# Reshaping an antibody interface with a hemerythrin-like protein

The starting design is an antibody Fv set against a mostly helical face of a putative hemerythrin-like metal-binding protein from Rhodospirillales. Every structure and binding outcome here is computed, not measured.

Target: MTMIDWNPDFELGDDLIDSQHRQLLDLANFLIDAVDQHKEEQILKQAFDALLLYTQQHFKDEELLFEQRGCSKLEEHRKQHHVLEGEVRALWREDLLGFVDEMGQTLETWVLNRLIPHMTGEDQEAHVACRYI

Starting design: VH: EVKLQESGAELVKPGASVKLSCKASGYTLSSYQLDWVKQRPGQGLEWIGNINEKLDKINYNEKFKNKATLTVDTSSSTAYMQLSSLTSDDSAVYYCARLGVSGSDDDSESTDFWGQGTSVTVSS VL: DIVMTQSQKFMSTSVGDRVSITCKASQNVRYFLSWYQQKPGKSPKPLIYWADRRYTGVPDRFTGSRSGTDFTLTISNVQSEDLADYFCEQDYSLPITFGAGTKLELK

Backbone model:
Amino acid sequence: MTMIDWNPDFELGDDLIDSQHRQLLDLANFLIDAVDQHKEEQILKQAFDALLLYTQQHFKDEELLFEQRGCSKLEEHRKQHHVLEGEVRALWREDLLGFVDEMGQTLETWVLNRLIPHMTGEDQEAHVACRYI
Amino acid sequence: EVKLQESGAELVKPGASVKLSCKASGYTLSSYQLDWVKQRPGQGLEWIGNINEKLDKINYNEKFKNKATLTVDTSSSTAYMQLSSLTSDDSAVYYCARLGVSGSDDDSESTDFWGQGTSVTVSS
Amino acid sequence: DIVMTQSQKFMSTSVGDRVSITCKASQNVRYFLSWYQQKPGKSPKPLIYWADRRYTGVPDRFTGSRSGTDFTLTISNVQSEDLADYFCEQDYSLPITFGAGTKLELK
Repeated sequence: MTMIDWNPDFELGDDLIDSQHRQLLDLANFLIDAVDQHKEEQILKQAFDALLLYTQQHFKDEELLFEQRGCSKLEEHRKQHHVLEGEVRALWREDLLGFVDEMGQTLETWVLNRLIPHMTGEDQEAHVACRYI
Repeated sequence: EVKLQESGAELVKPGASVKLSCKASGYTLSSYQLDWVKQRPGQGLEWIGNINEKLDKINYNEKFKNKATLTVDTSSSTAYMQLSSLTSDDSAVYYCARLGVSGSDDDSESTDFWGQGTSVTVSS
Repeated sequence: DIVMTQSQKFMSTSVGDRVSITCKASQNVRYFLSWYQQKPGKSPKPLIYWADRRYTGVPDRFTGSRSGTDFTLTISNVQSEDLADYFCEQDYSLPITFGAGTKLELK
């Protein structure tokens, strides 16, 4: 799997959110690398846990920011976050089933197809629909 | 609409076996994790185990691995739990539950779905 | 196994009050803590996941918080429909374990 490089097109123009997106990308790349190198279960679980923790914090911070800025898409964005959180919680619970060989690849696919597009597409759309900049 | 319909109450004798059912509708049962939980009167909940047929995975709480057997019949969209060698300690309400979010299959919000519970009474 | 302890079996309250229900994990479970509400003869209803995230449709008066291994479900402006059993669940490590519950009742 190819590492994901930061792209200026990912920037939303908010220092906190852009910093968090960079950190999420770094965590995603760490996980992708750990999966590709067939790292031990403990390392994969640590990477997974770090990604979930930071995602939780990021979604809460982003929702607060959008609320403070009067963003018209705030409730739609909260719904998107709850769906994403539920998807990755389900993957965590599947990993509790005793470490599935395909779990790393499944999580990598979720990051690439669900999390990253949310950060670079849906966040950008919601940001431009706010009353206060 | 996601729904889990459990089988009816059971009155059984010690030493017997019973097979409880949990019929799913509104989603593809075999594609998602299904948990089984025990609740004795006036007591807390105990996790029995879970099953995901798509991943060919079954986990048992060590306490129940010689008591419970979990299966899924995809053709009837029904999950089963068999309890063996019943004793009075097995008298409880048993729930099946689908925890977590419905992914792309149903597009539902993140939530849990619980069956209504099956009462099992073991009496001499 | 990780033991989830709800030290108060019963809590008395009045409509309009603020009540806090606690749950302590015997080991670090990070934020993998859920809260459930259960009324007599009913299956559990989910309230909170990831320690402080409300499920869709759960009123704002329900909030979750975490301090280390200590978790709190707070109900502000208690309503009569909030009178129920409340219990926590950890899903950080197998086996999944539950608190014994706290029954919220009227004074």

Numbering is sequential along each chain. Binder residues are marked heavy or light, and unmarked residues are the target's.

Light W50 lies against Q56, E85, V88 and R89, while light Y49 hydrogen-bonds to H82 and E85. Salt bridges join light R53 to E63 and E85, and light D52 to K60. Heavy D35, light E89 and light D91 converge on R93, and heavy N59 and light L94 meet L97.

## 1. Heavy S108T and light S34A/Y49I/L94Y

This candidate is predicted to be a far weaker binder than its parent, the starting design. Isoleucine at light 49 cannot make tyrosine's hydrogen bonds to H82 and E85, and tyrosine at light 94 may crowd L96 and L97. No reliable pose emerges to distinguish these explanations, and the parent stays.

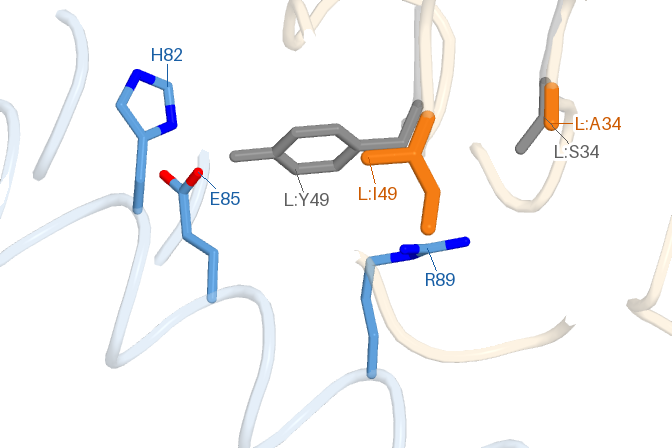
Light Y49I/S34A laid onto the parent's pose near H82, E85 and R89, with old side chains gray, new ones orange and target residues blue. These views use one predicted model apiece and draw its polar contacts as dashes; the text follows the consensus of the predictions, so the two can differ.

## 2. Light Y31N

For predicted binding, light Y31N is roughly neutral. Tyrosine touches L52, L53 and Q56 and hydrogen-bonds to the L53 backbone. Asparagine still touches L53 but bonds to Q56, while light W50 picks up L52. The exchanges appear to balance, and the parent is retained.

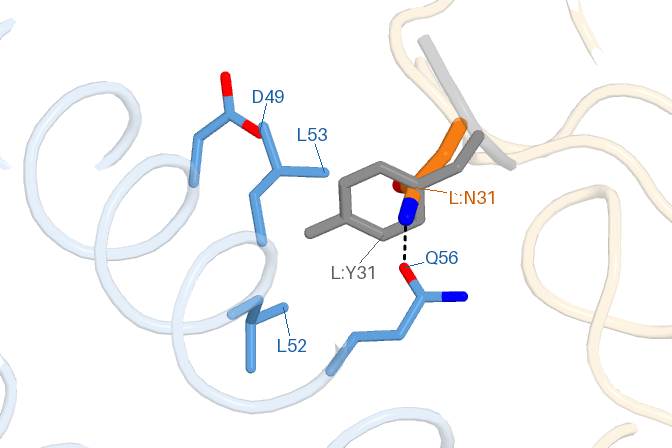
Light Y31N beside L52, L53 and Q56.

## 3. Heavy V101Q and light R53H

In the model, this form performs far worse than the parent and is discarded. Heavy V101 only grazes G86, whereas light R53 pairs with E63 and E85. Shorter, mostly uncharged histidine is unlikely to maintain those salt bridges, although the new pose is uncertain.

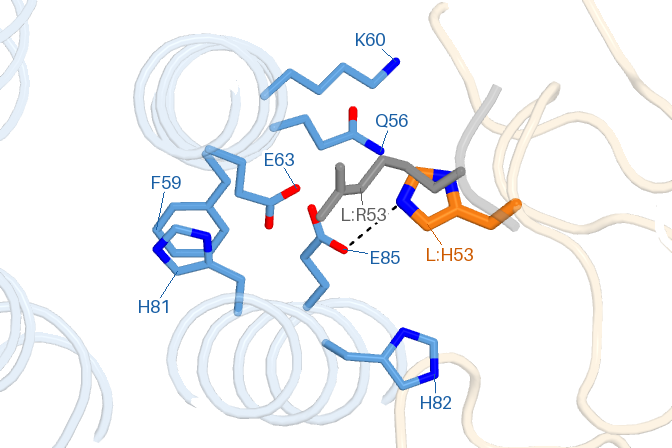
Light R53H near K60, E63 and E85.

## 4. Heavy N59Y/S110T and light F32R/W50Y

These changes sharply reduce predicted binding and are dropped. Tyrosine at light 50 offers less surface than tryptophan, and arginine at light 32 puts charge where phenylalanine meets hydrophobic L52 and W92. Without a dependable pose, neither can be singled out from the group.

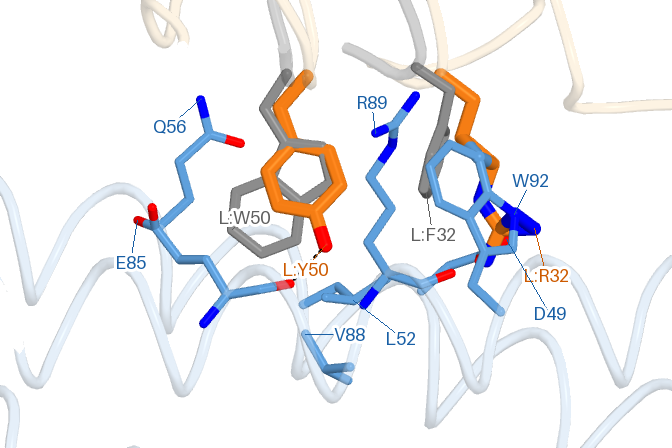
Light W50Y/F32R among L52, Q56, V88, R89 and W92.

## 5. Heavy D35T and light R53K

This variant is expected to bind far more weakly than the parent, which stays. Heavy T35 loses the salt bridge to R93, and light K53 pairs with E85 but no longer E63. Hydrogen bonds from light Y49 to E85 and light W50 to Q56 also disappear. Lysine preserves charge, but apparently cannot span both acids as arginine's broad tip does.

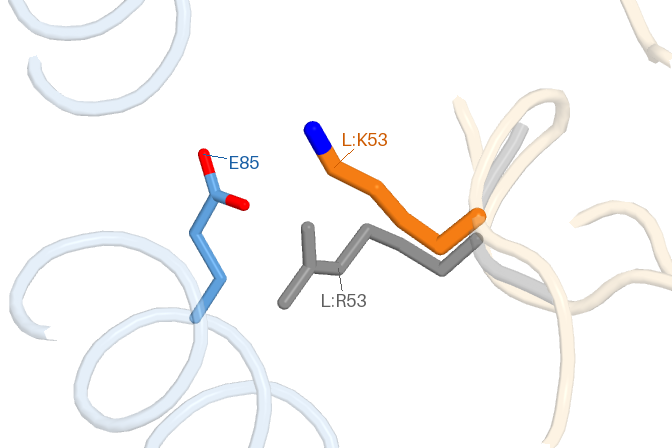
Light R53K beside E85, with the old binder laid onto the new pose.

## 6. Heavy Q33F and light R53K

For modelled binding, this pair is strongly detrimental, and it is rejected. Phenylalanine replaces a polar side chain beside charged E94, while lysine may again leave E63 unpaired. Both explanations are inferences, since the complex cannot be placed with confidence.

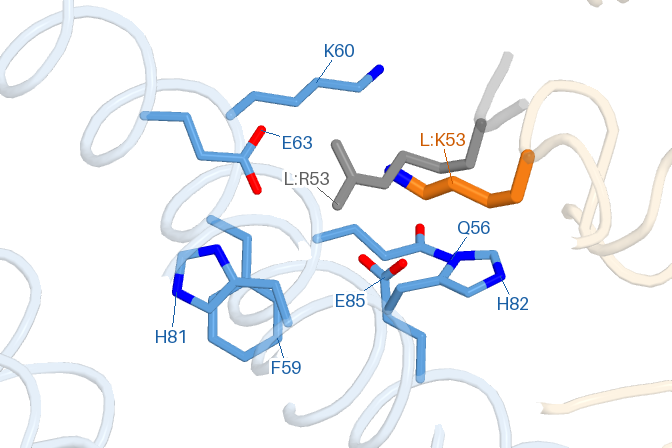
Light R53K near K60, E63 and E85.

## 7. Light R30G

The light R30G form is predicted to perform on a par with the parent, which is kept. Glycine gives up the salt bridge to D49, while light W50 gains contact with L52. This bridge seems dispensable, perhaps because water solvates the separated charges nearly as well.

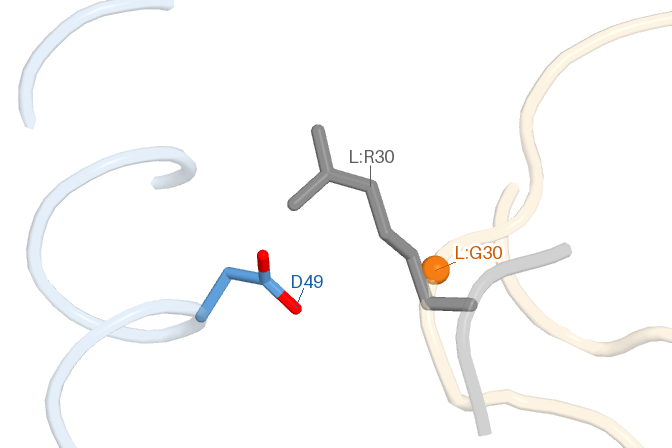
Light R30G beside D49.

## 8. Heavy N59R and light F32V

Together, these changes boost predicted binding, and the candidate becomes the parent. Heavy R59 preserves the hydrogen bond to the L97 backbone and extends to F99 in a target loop. Light V32 keeps W92 but releases L52, which light W50 now touches. The added packing may outweigh a lost salt bridge between light E89 and R93, though neither change is tested alone.

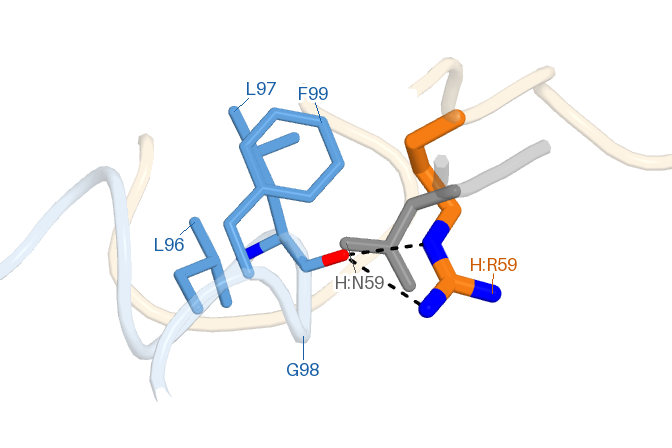
Heavy N59R alongside L96, L97, G98 and F99.

## 9. Light R53H/D91Y

Light R53H/D91Y is computed to be a far weaker binder than the new parent and is set aside. Histidine replaces the salt bridges to E63 and E85 with a hydrogen bond to E85. Tyrosine rests against W92 and R93, but R93 loses its bridges to both light 91 and heavy D35. Extra packing seems a poor substitute for charge pairing here.

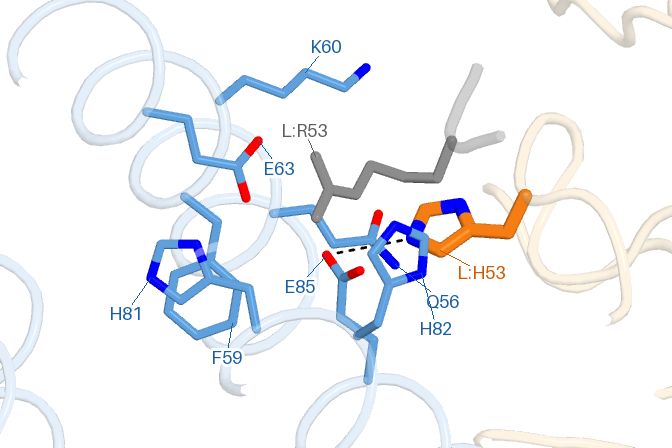
Light R53H near E63, H82 and E85.

## 10. Heavy D107F and light Y49D/W50M/R53K

For predicted binding, this combination is severely detrimental, so the parent stands. No trustworthy pose results. The changes remove aromatic rings that cover the target helices and introduce an acid at light 49, near E85, so lost packing and repulsion are plausible causes.

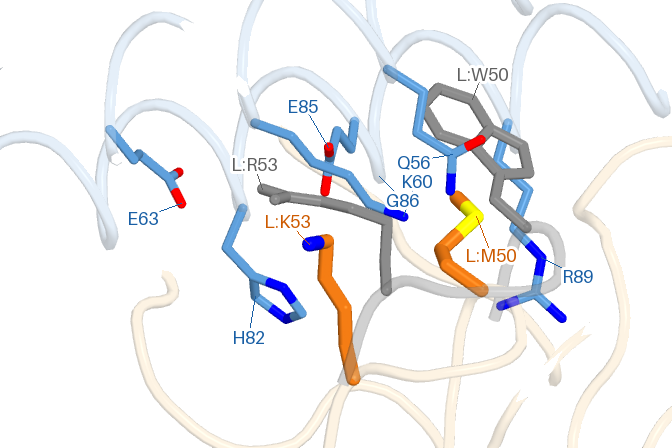
Light W50M/R53K among Q56, E63, E85 and R89.

## 11. Light R53K/Y92F

This form is predicted to fare far worse than the parent and is not kept. Phenylalanine retains the ring that meets W92, so suspicion falls on lysine's ability to serve both E63 and E85. The pose is unresolved, however, and the missing tyrosine hydroxyl may also matter.

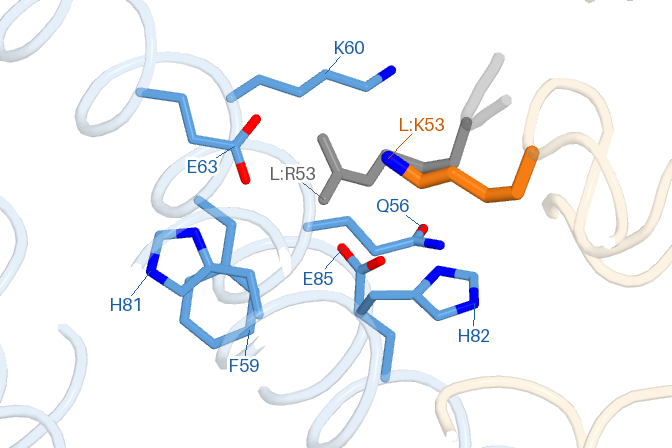
Light R53K near E63, H82 and E85.

## 12. Light Y31H

Light Y31H improves modelled binding and is carried forward. In this parent, tyrosine touches only L53. Histidine contacts L52, L53 and Q56 and hydrogen-bonds to the L52 backbone. Light W50 also gains T55, although light V32 loses W92. Asparagine was neutral in an earlier parent, suggesting that a compact polar ring, more than small size alone, suits this site.

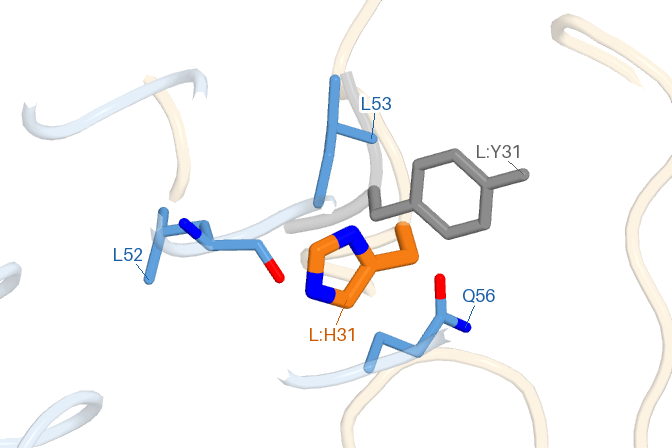
Light Y31H beside L52, L53 and Q56.

## 13. Heavy I51M/R59N/G100L and light L94S

This candidate is a stronger predicted binder and becomes the parent. Heavy L100 lies against R89 and A90, where glycine had no stable contact. In the same loop, heavy D107 gains a salt bridge to R114 and heavy E109 meets H82.

Meanwhile, heavy N59 gives up F99 but keeps its bond to L97, light S94 retains only L96, and heavy 51 still makes no lasting contact. The new heavy CDR3 contacts could explain the gain, but no individual change can be credited.

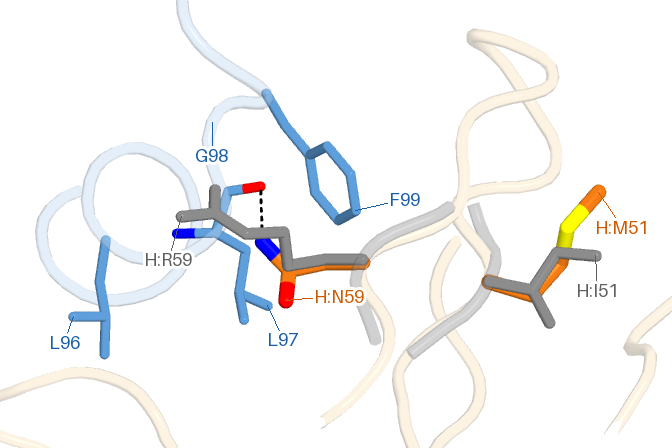
Heavy R59N/I51M shown with L96, L97, G98 and F99.

## 14. Heavy N59D/E109R

For computed binding, heavy N59D/E109R is highly detrimental, and the parent remains. Aspartate lacks the amide that probably donates the hydrogen bond to the L97 backbone, and arginine reverses the charge beside H82. With no reliable pose, their separate effects are unknown.

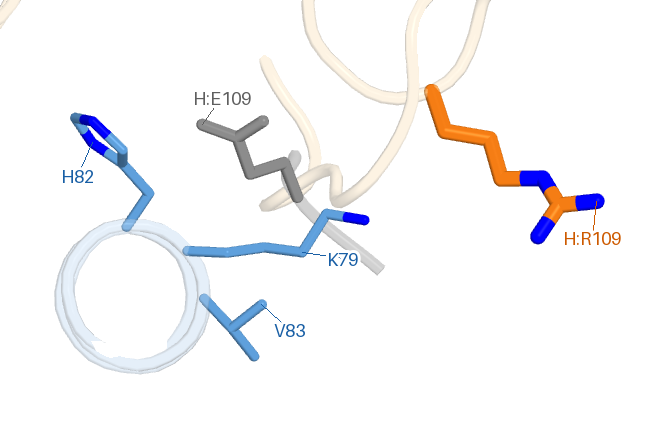
Heavy E109R laid onto the parent's pose near K79, H82 and V83.

## The resulting design

Candidate 13 is the best overall, with far better predicted binding than the start. It carries heavy I51M/G100L and light Y31H/F32V/L94S, heavy 59 having returned to asparagine.

Final design: VH: EVKLQESGAELVKPGASVKLSCKASGYTLSSYQLDWVKQRPGQGLEWIGNMNEKLDKINYNEKFKNKATLTVDTSSSTAYMQLSSLTSDDSAVYYCARLLVSGSDDDSESTDFWGQGTSVTVSS VL: DIVMTQSQKFMSTSVGDRVSITCKASQNVRHVLSWYQQKPGKSPKPLIYWADRRYTGVPDRFTGSRSGTDFTLTISNVQSEDLADYFCEQDYSSPITFGAGTKLELK

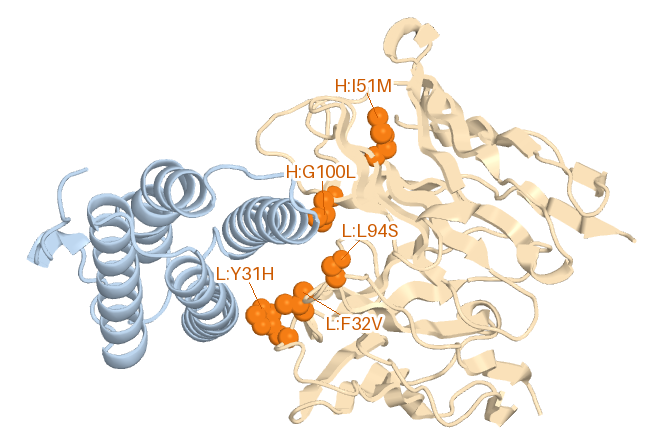
The final complex, with the target pale blue, the binder pale orange and side chains that differ from the start as orange spheres.

The predictions favor an aromatic center flanked by matched charges. Light Y49 and W50 cover the helical face, light R53 pairs with E63 and E85, light D52 with K60, and heavy D35 and light D91 with R93. Around this center, they favor histidine at light 31 and a hydrogen-bond donor at heavy 59, with leucine at heavy 100 a plausible help against R89 and A90. The charge at light 30 appears optional.

Changes to avoid include replacing the central aromatics, removing heavy D35 or light D91 from R93, and substituting light R53, even with lysine. These warnings rest on combined changes, but every candidate lacking that arginine is predicted to bind far more weakly than its parent.